User: This nanobody is designed against a bacterial BrnT family toxin. How does it sit on its target?

Target: MPYSYIFSWDSNKAIINERKHKVTFEIASQVFKDPNALTIFDDENSVDEERWITLGRVKPKGLLLVIHTYLEYNAEQSLIRIISARKATKRETNDYQGDLR

Starting design: EVQLVESGGGVVQPGGSLRLSCAASGFTLSTGINYWYRQAAGIERELIASIYPRGGTGYVDSVKGRFTISRDNSENTMYLQMNSLRAEDTGLYYCAKLDLDDGGRVNLPPRTYYWGQGTLVTVSS

The two are predicted to dock like this:
């Protein structure tokens, strides 16, 4: 059965992120539709909640890096709170392309 | 050869305490994220507590302040200390591990977890 996500975010952080990085959190949420997305546990910043970094391709923006939380809600749904999002760097793009090989 | 084995379950009165253990063999607990889940009769399994490789922890609201997750890396065992137990805490308690690769990566859902068999906790008068 298809798995689904429930997205949330702080509206002020979304405004600041869009001004700084030119990426809306609405667009950022679409990285989770990329079947080749790379998701890396952010152990250093997972102090009191499960934090992740997801690198995924989104049309038309290209490859985005999204920092987010993760909480399993039930067997079919998880909660994802988006913290920040930006376009991938060249190094991150190389990491994404190398993993596809 | 990979196993998680829970122990420490039992019957306890409301307000009582229990300490659950989850012993791992065939892999190292601290290389992934470790969880305690519970399942009451007739409902889906629910996450209750998490412990991360560097020792950070997470709890759902219903157990915060009453339950403490911990891990002893030298014994490859994690624990759940349960205090102030209530009738609604009755259920089958499972430990689980989400594997991370050496870069901390995981495929997005469906996640592949290793599961124990469960240990029963009954809170009744």
């Amino acid at each position: 059965m298809p798995y689904s996500y429930i997205f949330s975010w702080d509206s002020n952080k979304a405004i600041i992120n869009e001004r700084k990085h030119k990426v809306t959190f609405e667009i950022a949420s679409q990285v989770f539709k990329d079947p080749n997305a790379l998701t890396i546990f952010d152990d250093e910043n997972s102090v009191d909640e499960e934090r992740w970094i997801t690198l995924g391709r989104v049309k038309p923006k290209g490859l985005l890096l999204v920092i987010h939380t993760y909480l399993e809600y039930n067997a079919e749904q998880s909660l994802i709170r988006i913290i920040s999002a930006r376009k991938a760097t060249k190094r991150e793009t190389n990491d994404y392309q190398g993993d596809l090989r | 050869e990979v196993q998680l084995v829970e122990s420490g379950g039992g019957v306890v009165q409301p307000g009582g305490s229990l300490r659950l253990s989850c012993a791992a063999s065939g892999f190292t607990l601290s290389t992934g994220i470790n969880y305690w889940y519970r399942q009451a009769a007739g409902i889906e399994r629910e996450l209750i507590a998490s412990i991360y490789p560097r020792g950070g922890t997470g709890y759902v609201d219903s157990v915060k302040g009453r339950f403490t997750i911990s891990r002893d890396n030298s014994e490859n065992t994690m624990y759940l200390q349960m205090n102030s137990l209530r009738a609604e805490d009755t259920g089958l308690y499972y430990c689980a591990k989400l594997d991370l690769d050496d870069g901390g990566r995981v495929n997005l859902p469906p996640r592949t977890y290793y599961w124990g068999q469960g240990t029963l906790v009954t809170v009744s008068s």

Reply: Every structure and change in binding here is computed, not measured. Numbering runs sequentially along each chain, without an antibody scheme.

The binder's CDR3 pairs its backbone with target strand residues T39 and F41 and lays hydrophobic side chains against F32 and W52. CDR2 covers target F41 and the acidic stretch from D43 to E50, while CDR1 meets F41, E50 and W52. Substitutions are always in the binder, and the residues they contact belong to the target.

User: Binder Y113 hydrogen-bonds to target E72, while T28 and P110 have no stable contacts. Is T28→I + P110→E + Y113→D likely to hurt the interaction?

Reply: No, predicted binding stays about the same. None of the new residues engages the target, so the Y113 bond seems dispensable. The starting design remains the parent sequence, which is replaced only when a design improves on it.

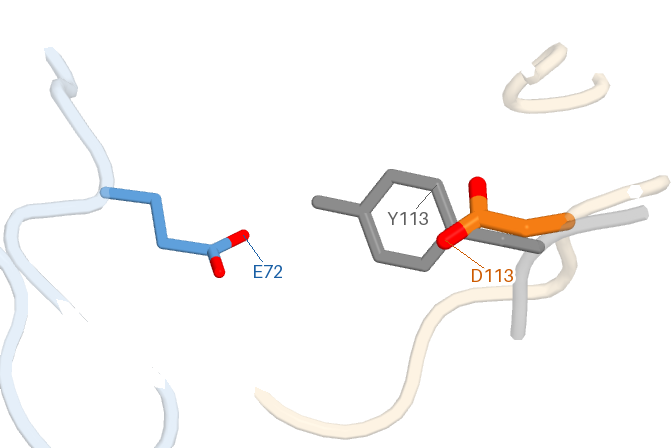
Y113→D beside target E72, with the old side chain gray, the new one orange and target residues blue. Only one of the repeated predictions is pictured each time, with dashes for its possible hydrogen bonds; the description keeps to bonds found in a majority of the models.

User: Y52 lies against target F41, S46, E49 and E50, G104 pairs with the F41 backbone, and R111 salt-bridges E50 and touches Y70. Does Y52→H + G104→T + R111→D retain less affinity than the parent sequence?

Reply: Yes, far less is predicted, and no reliable pose emerges. Aspartate near E50 could be repelled, but no single substitution can be blamed.

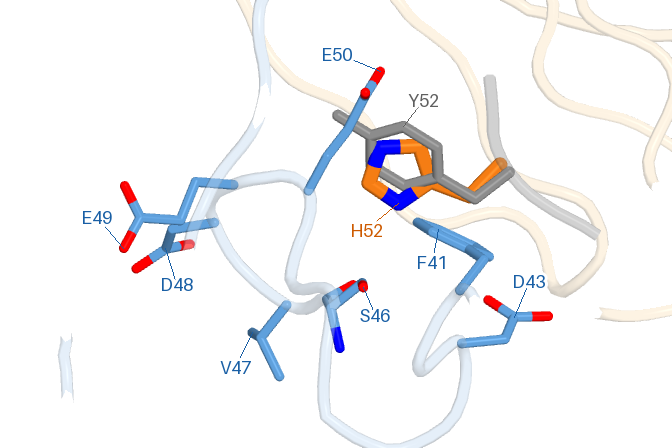
Y52→H with target F41, D43 and S46 through E50.

User: T57 pairs backbones with target V47. True or false: T57→I would boost affinity.

Reply: False; predicted affinity stays level. I57 keeps the bond, which presumably depends little on the side chain.

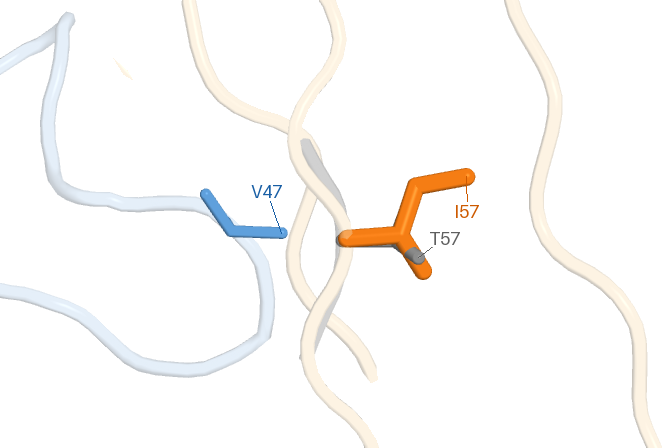
T57→I beside target V47.

User: P110 has no lasting contact. Would P110→I hurt the interaction?

Reply: No, it is predicted to help, and this design becomes the parent sequence. I110 has no lasting contact either, and binder Y113 loses its bond to E72, so the contacts leave the gain unexplained.

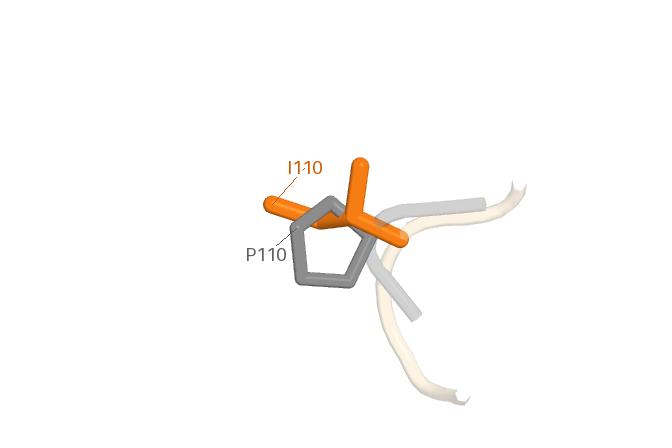
P110→I, with no target residue near enough to draw.

User: G58 grazes target D48, and I110 has no steady partner. Does G58→I + I110→P retain less affinity?

Reply: Yes, far less in the prediction. I58 presses against V47, D48 and E49, while binder Y52 loses its hydrogen bond to the E50 backbone. Bulk may disturb this loop, though restoring proline also undoes the previous gain.

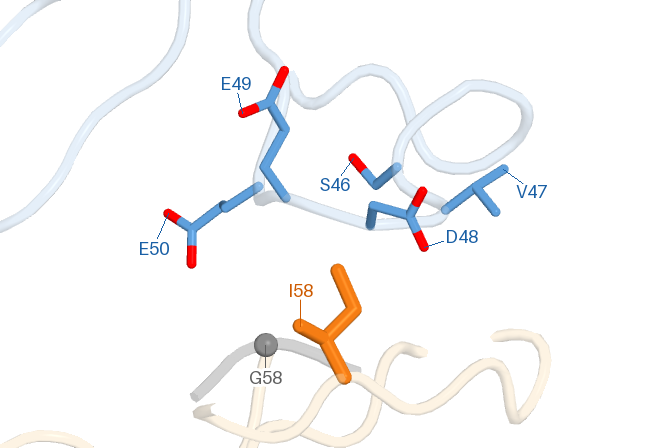
G58→I with target S46 through E50.

User: L98 rests on target W52, R105 touches I40 and salt-bridges D99, and L108 meets F32 and T39. True or false: L98→F + R105→A + L108→E would raise affinity.

Reply: False; predicted affinity falls sharply, with no dependable pose. Removing a salt bridge, placing charge against F32 and crowding W52 could each contribute.

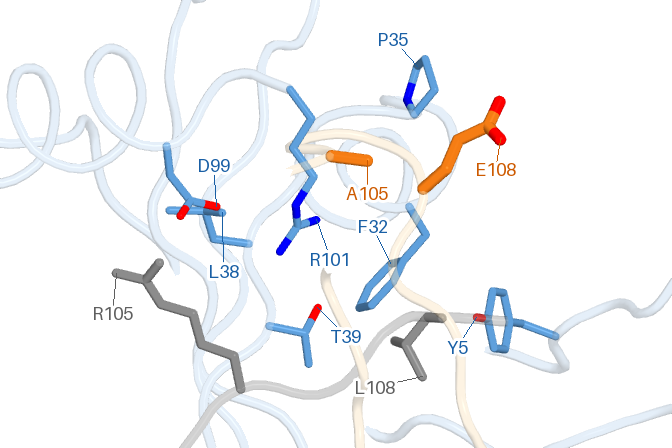
L108→E and R105→A laid onto the earlier design's pose, near target F32, T39, D99 and R101.

User: P53 sits against target F41 and D43. Is P53→Y likely to weaken binding?

Reply: No, predicted binding is about unchanged. Y53 meets the same residues, although binder R54 loses its backbone bond to D43. There seems to be room for a larger ring.

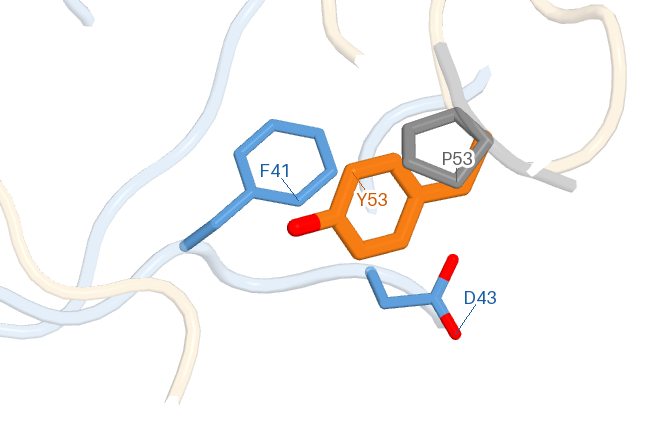
P53→Y with target F41 and D43.

User: G58 brushes target D48, and G104 pairs with the F41 backbone. Does G58→L + G104→R retain less affinity?

Reply: No, about the same is predicted. L58 reaches E49 and L71, while R104 keeps the backbone bond and adds contact with I40. Neither position appears to require glycine.

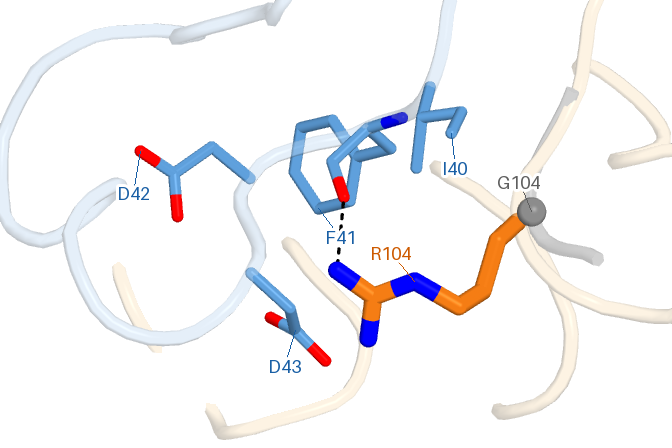
G104→R with target I40 through D43.

User: R54 contacts target D43 and E44, G56 skims S46 and V47, and L108 meets F32 and T39. True or false: R54→G + G56→K + L108→I would boost affinity.

Reply: False; computed affinity goes down. G54 keeps a backbone bond to D43, K56 bonds to the D43 and E44 backbones, and I108 adds A37. Binder Y52, however, trades its E50 backbone bond for one to V47, suggesting a less favorable seating of CDR2.

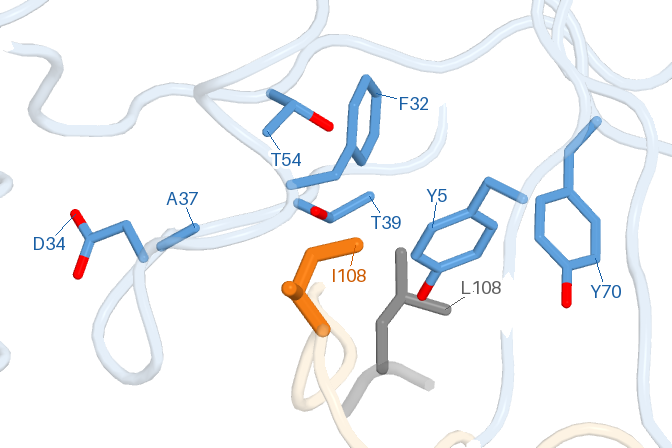
L108→I among target residues including F32, A37 and T39.

User: G58 grazes target D48, P109 rests on Y5, and Y113 just reaches E72. Would G58→N + P109→G + Y113→R hurt the interaction?

Reply: Yes, a large loss is predicted. N58 lies against D48, G109 only skims Y3 and Y5, and R113 finds no stable partner. Losing proline may cost both packing and loop rigidity, though its effect is not isolated.

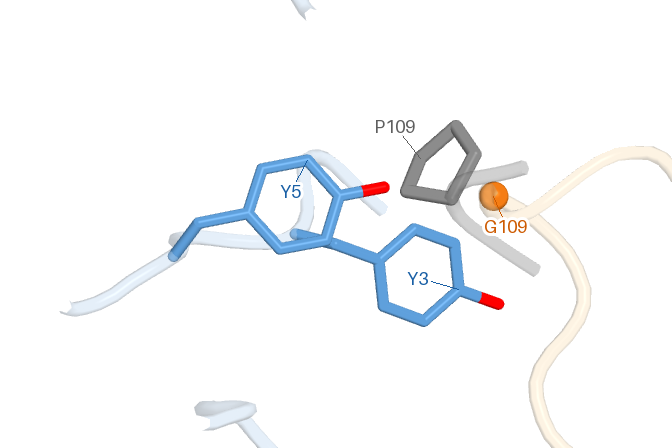
P109→G with target Y3 and Y5.

User: Y52 contacts target F41, S46, E49 and E50 and bonds to the E50 backbone. Does Y52→R retain less affinity?

Reply: Yes, it is predicted to retain less. R52 keeps F41 and S46 and bonds to the S46 backbone, but gives up E49 and E50. Binder T57 and R111 also lose their bonds to V47 and E50. Tyrosine's fit apparently matters more than offering this acidic loop a positive charge.

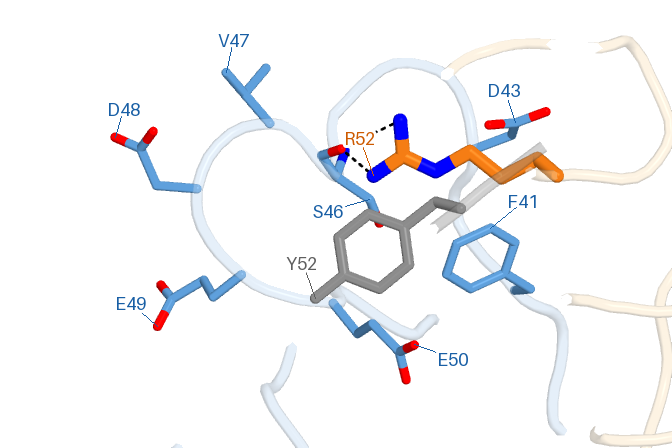
Y52→R with target F41, D43 and S46 through E50.

User: Y35 hydrogen-bonds to target E50, and L108 lies against F32 and T39. True or false: Y35→N + L108→D would increase affinity.

Reply: False; modelled affinity drops steeply. Both positions lose their contacts, and binder V106 loses its backbone pairing with T39. Asparagine is probably too short to reach E50, and aspartate poorly suited to the nonpolar surface of F32.

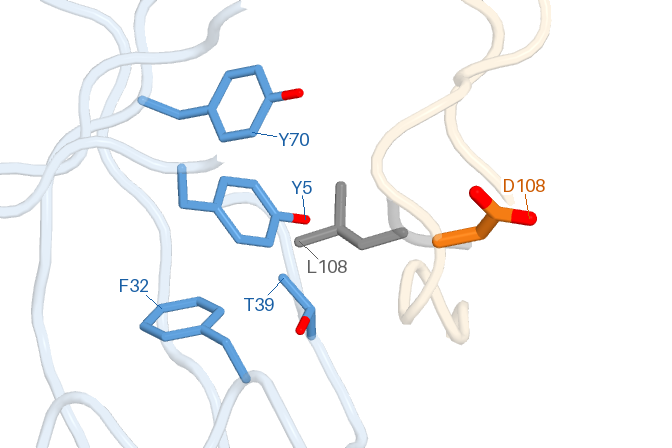
L108→D with target Y5, F32, T39 and Y70.

User: L100 rests on target W52, and G103 brushes I40. Is L100→M + G103→M likely to hurt binding?

Reply: No, it is predicted to help, making this the parent sequence. M100 only grazes W52 and M103 only grazes I40, so the contacts offer no clear reason.

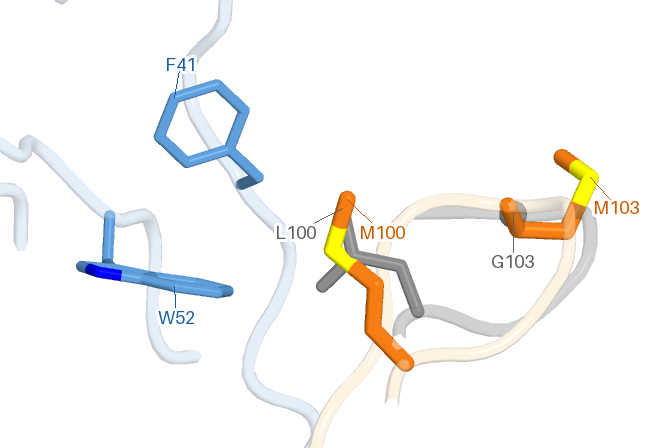
L100→M and G103→M with target F41 and W52.

User: R111 salt-bridges target E50 and touches Y70, while Y113 skims Y70 and E72. Does R111→S + Y113→F retain less affinity?

Reply: Yes, less is expected. Neither new residue holds a contact, and binder Y37 lets go of E72. The missing salt bridge is a plausible cause, especially as an earlier design tolerated replacing Y113.

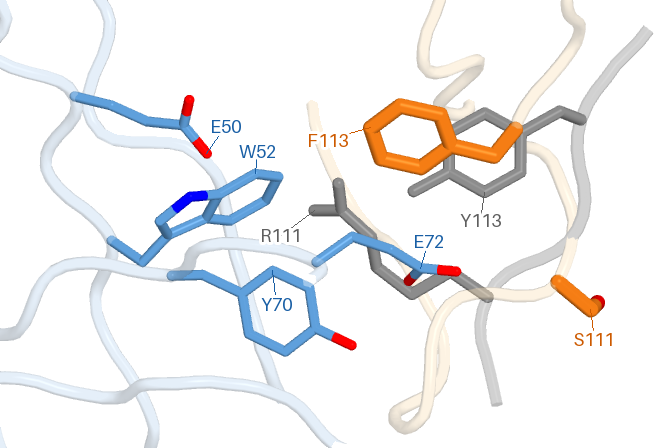
R111→S and Y113→F with target E50, W52, Y70 and E72.

User: G58 lightly touches target D48, and D101 has no stable partner. True or false: G58→I + D101→E would boost affinity.

Reply: False; predicted affinity falls a long way. I58 meets D48, E101 stays unengaged, and binder Y52 and T57 lose their bonds to the E50 and V47 backbones. Both I58 designs fare badly whereas leucine is tolerated, so branching near the backbone may be the trouble.

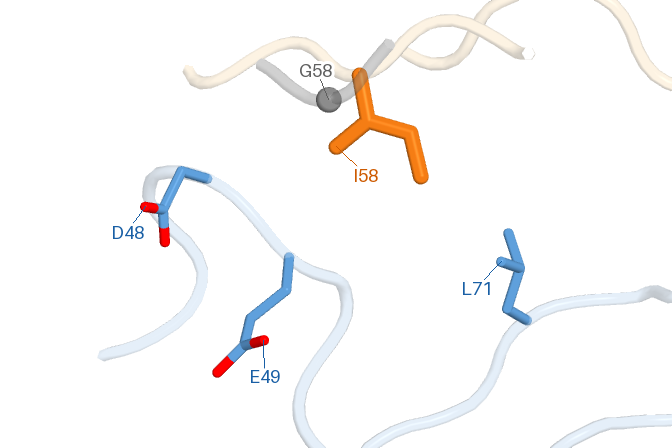
G58→I with target D48, E49 and L71.

User: Y52 spans target F41, S46, E49 and E50, and P109 rests on Y3 and Y5. Would Y52→A + P109→L damage the interaction?

Reply: Yes, the predicted damage is large. A52 keeps only F41, and L109 merely brushes M1, Y5, F32 and P35. Two separate patches probably loosen together.

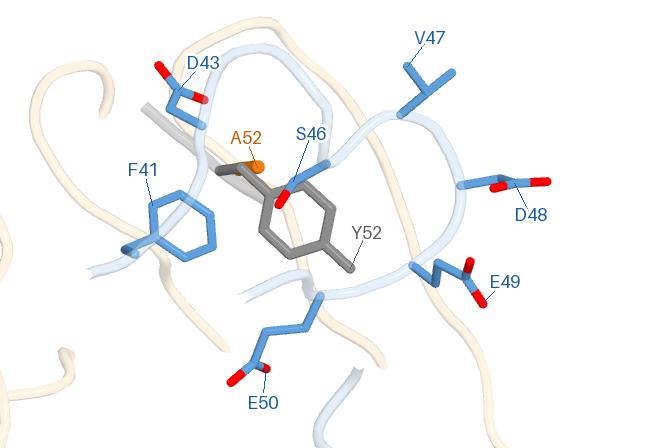
Y52→A with target F41, D43 and S46 through E50.

User: D101 and T112 lack steady contacts, and M103 grazes target I40. Does D101→E + M103→G + T112→I retain less affinity?

Reply: No, it is predicted to hold more and becomes the parent sequence. Binder E101 salt-bridges target R101, G103 grazes I40, I112 skims E72, and M100 gains F41. Glutamate's extra reach may help, but it makes no such bridge when paired with I58, so the credit remains uncertain.

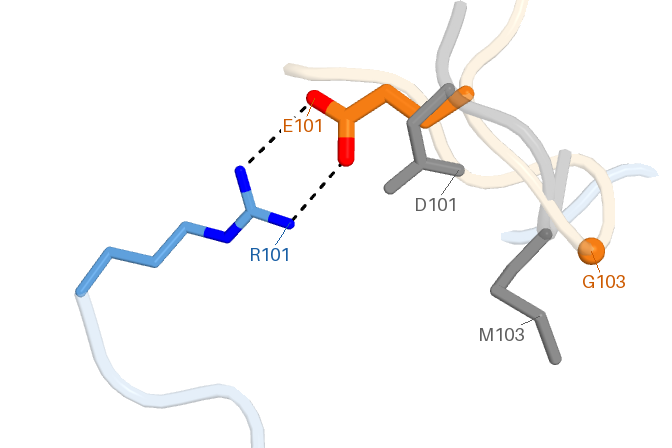
M103→G and D101→E with target R101.

User: I110 now lies against target W52 and Y70, with a backbone bond to Y70. True or false: I110→F would raise affinity.

Reply: False; predicted affinity goes down. F110 keeps those contacts, so they do not explain the loss. A rigid ring may fit less well beside the two aromatics.

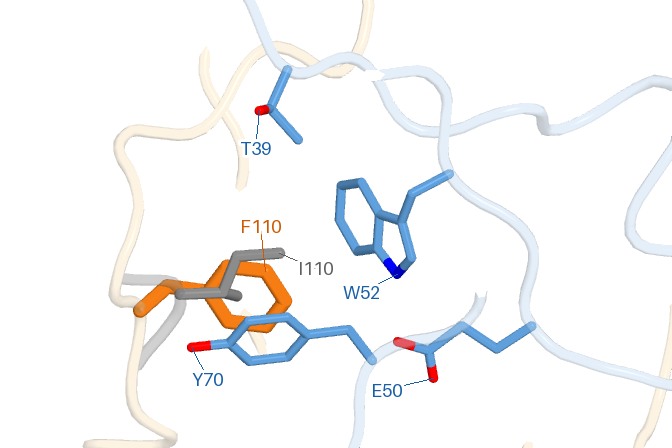
I110→F with target T39, E50, W52 and Y70.

User: Y35 bonds to target E50, R105 salt-bridges D99 and touches L38 and R101, and R111 now bonds to the A75 backbone. Is Y35→K + R105→E + R111→L likely to hurt binding?

Reply: Yes, predicted binding is far weaker, and the pose shifts. K35 salt-bridges E50 and L111 meets Y70, but E105 has no stable partner and binder Y52 loses its E50 backbone bond. Repulsion between E105 and target D99 may contribute.

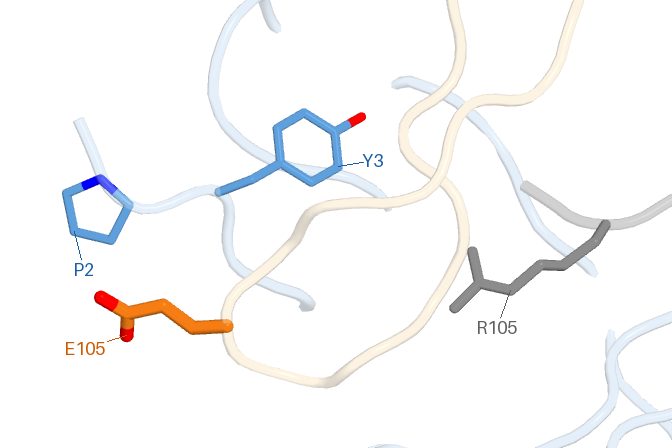
R105→E with target P2 and Y3, the old binder laid onto the new pose.

User: Which design is best overall?

Reply: The best carries L100→M + D101→E + P110→I + T112→I, with position 103 back to glycine. It is predicted to bind far better than the start, with a confidently modelled interface.

Final design: EVQLVESGGGVVQPGGSLRLSCAASGFTLSTGINYWYRQAAGIERELIASIYPRGGTGYVDSVKGRFTISRDNSENTMYLQMNSLRAEDTGLYYCAKLDMEDGGRVNLPIRIYYWGQGTLVTVSS

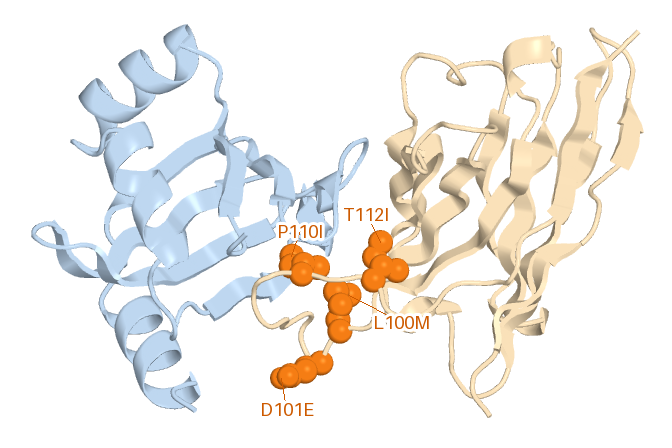
The final complex, target pale blue and binder pale orange, with side chains that differ from the start as orange spheres.

User: What does this target want from a binder?

Reply: The predictions favor backbone pairing surrounded by hydrophobic packing. Binder positions 57, 104 and 106 pair with target V47, F41 and T39, and the first two can accept other side chains. Binder I33, L98, M100 and V106 cover target W52, with L108 on F32 and P109 on Y3. At binder position 110, beside target W52 and Y70, isoleucine is favored over proline or phenylalanine.

The acidic loop favors tyrosine at binder position 52: every design that loses its bond to the target E50 backbone fares worse. Binder Y35 also bonds to E50. Elsewhere, the favored design pairs binder R105 with target D99 and binder E101 with target R101, and keeps arginine at 111.

The predictions argue against replacing binder Y52 and, less certainly because these substitutions come in combinations, against isoleucine at 58, acidic residues at 105, 108 or 111, and giving up Y35 or P109.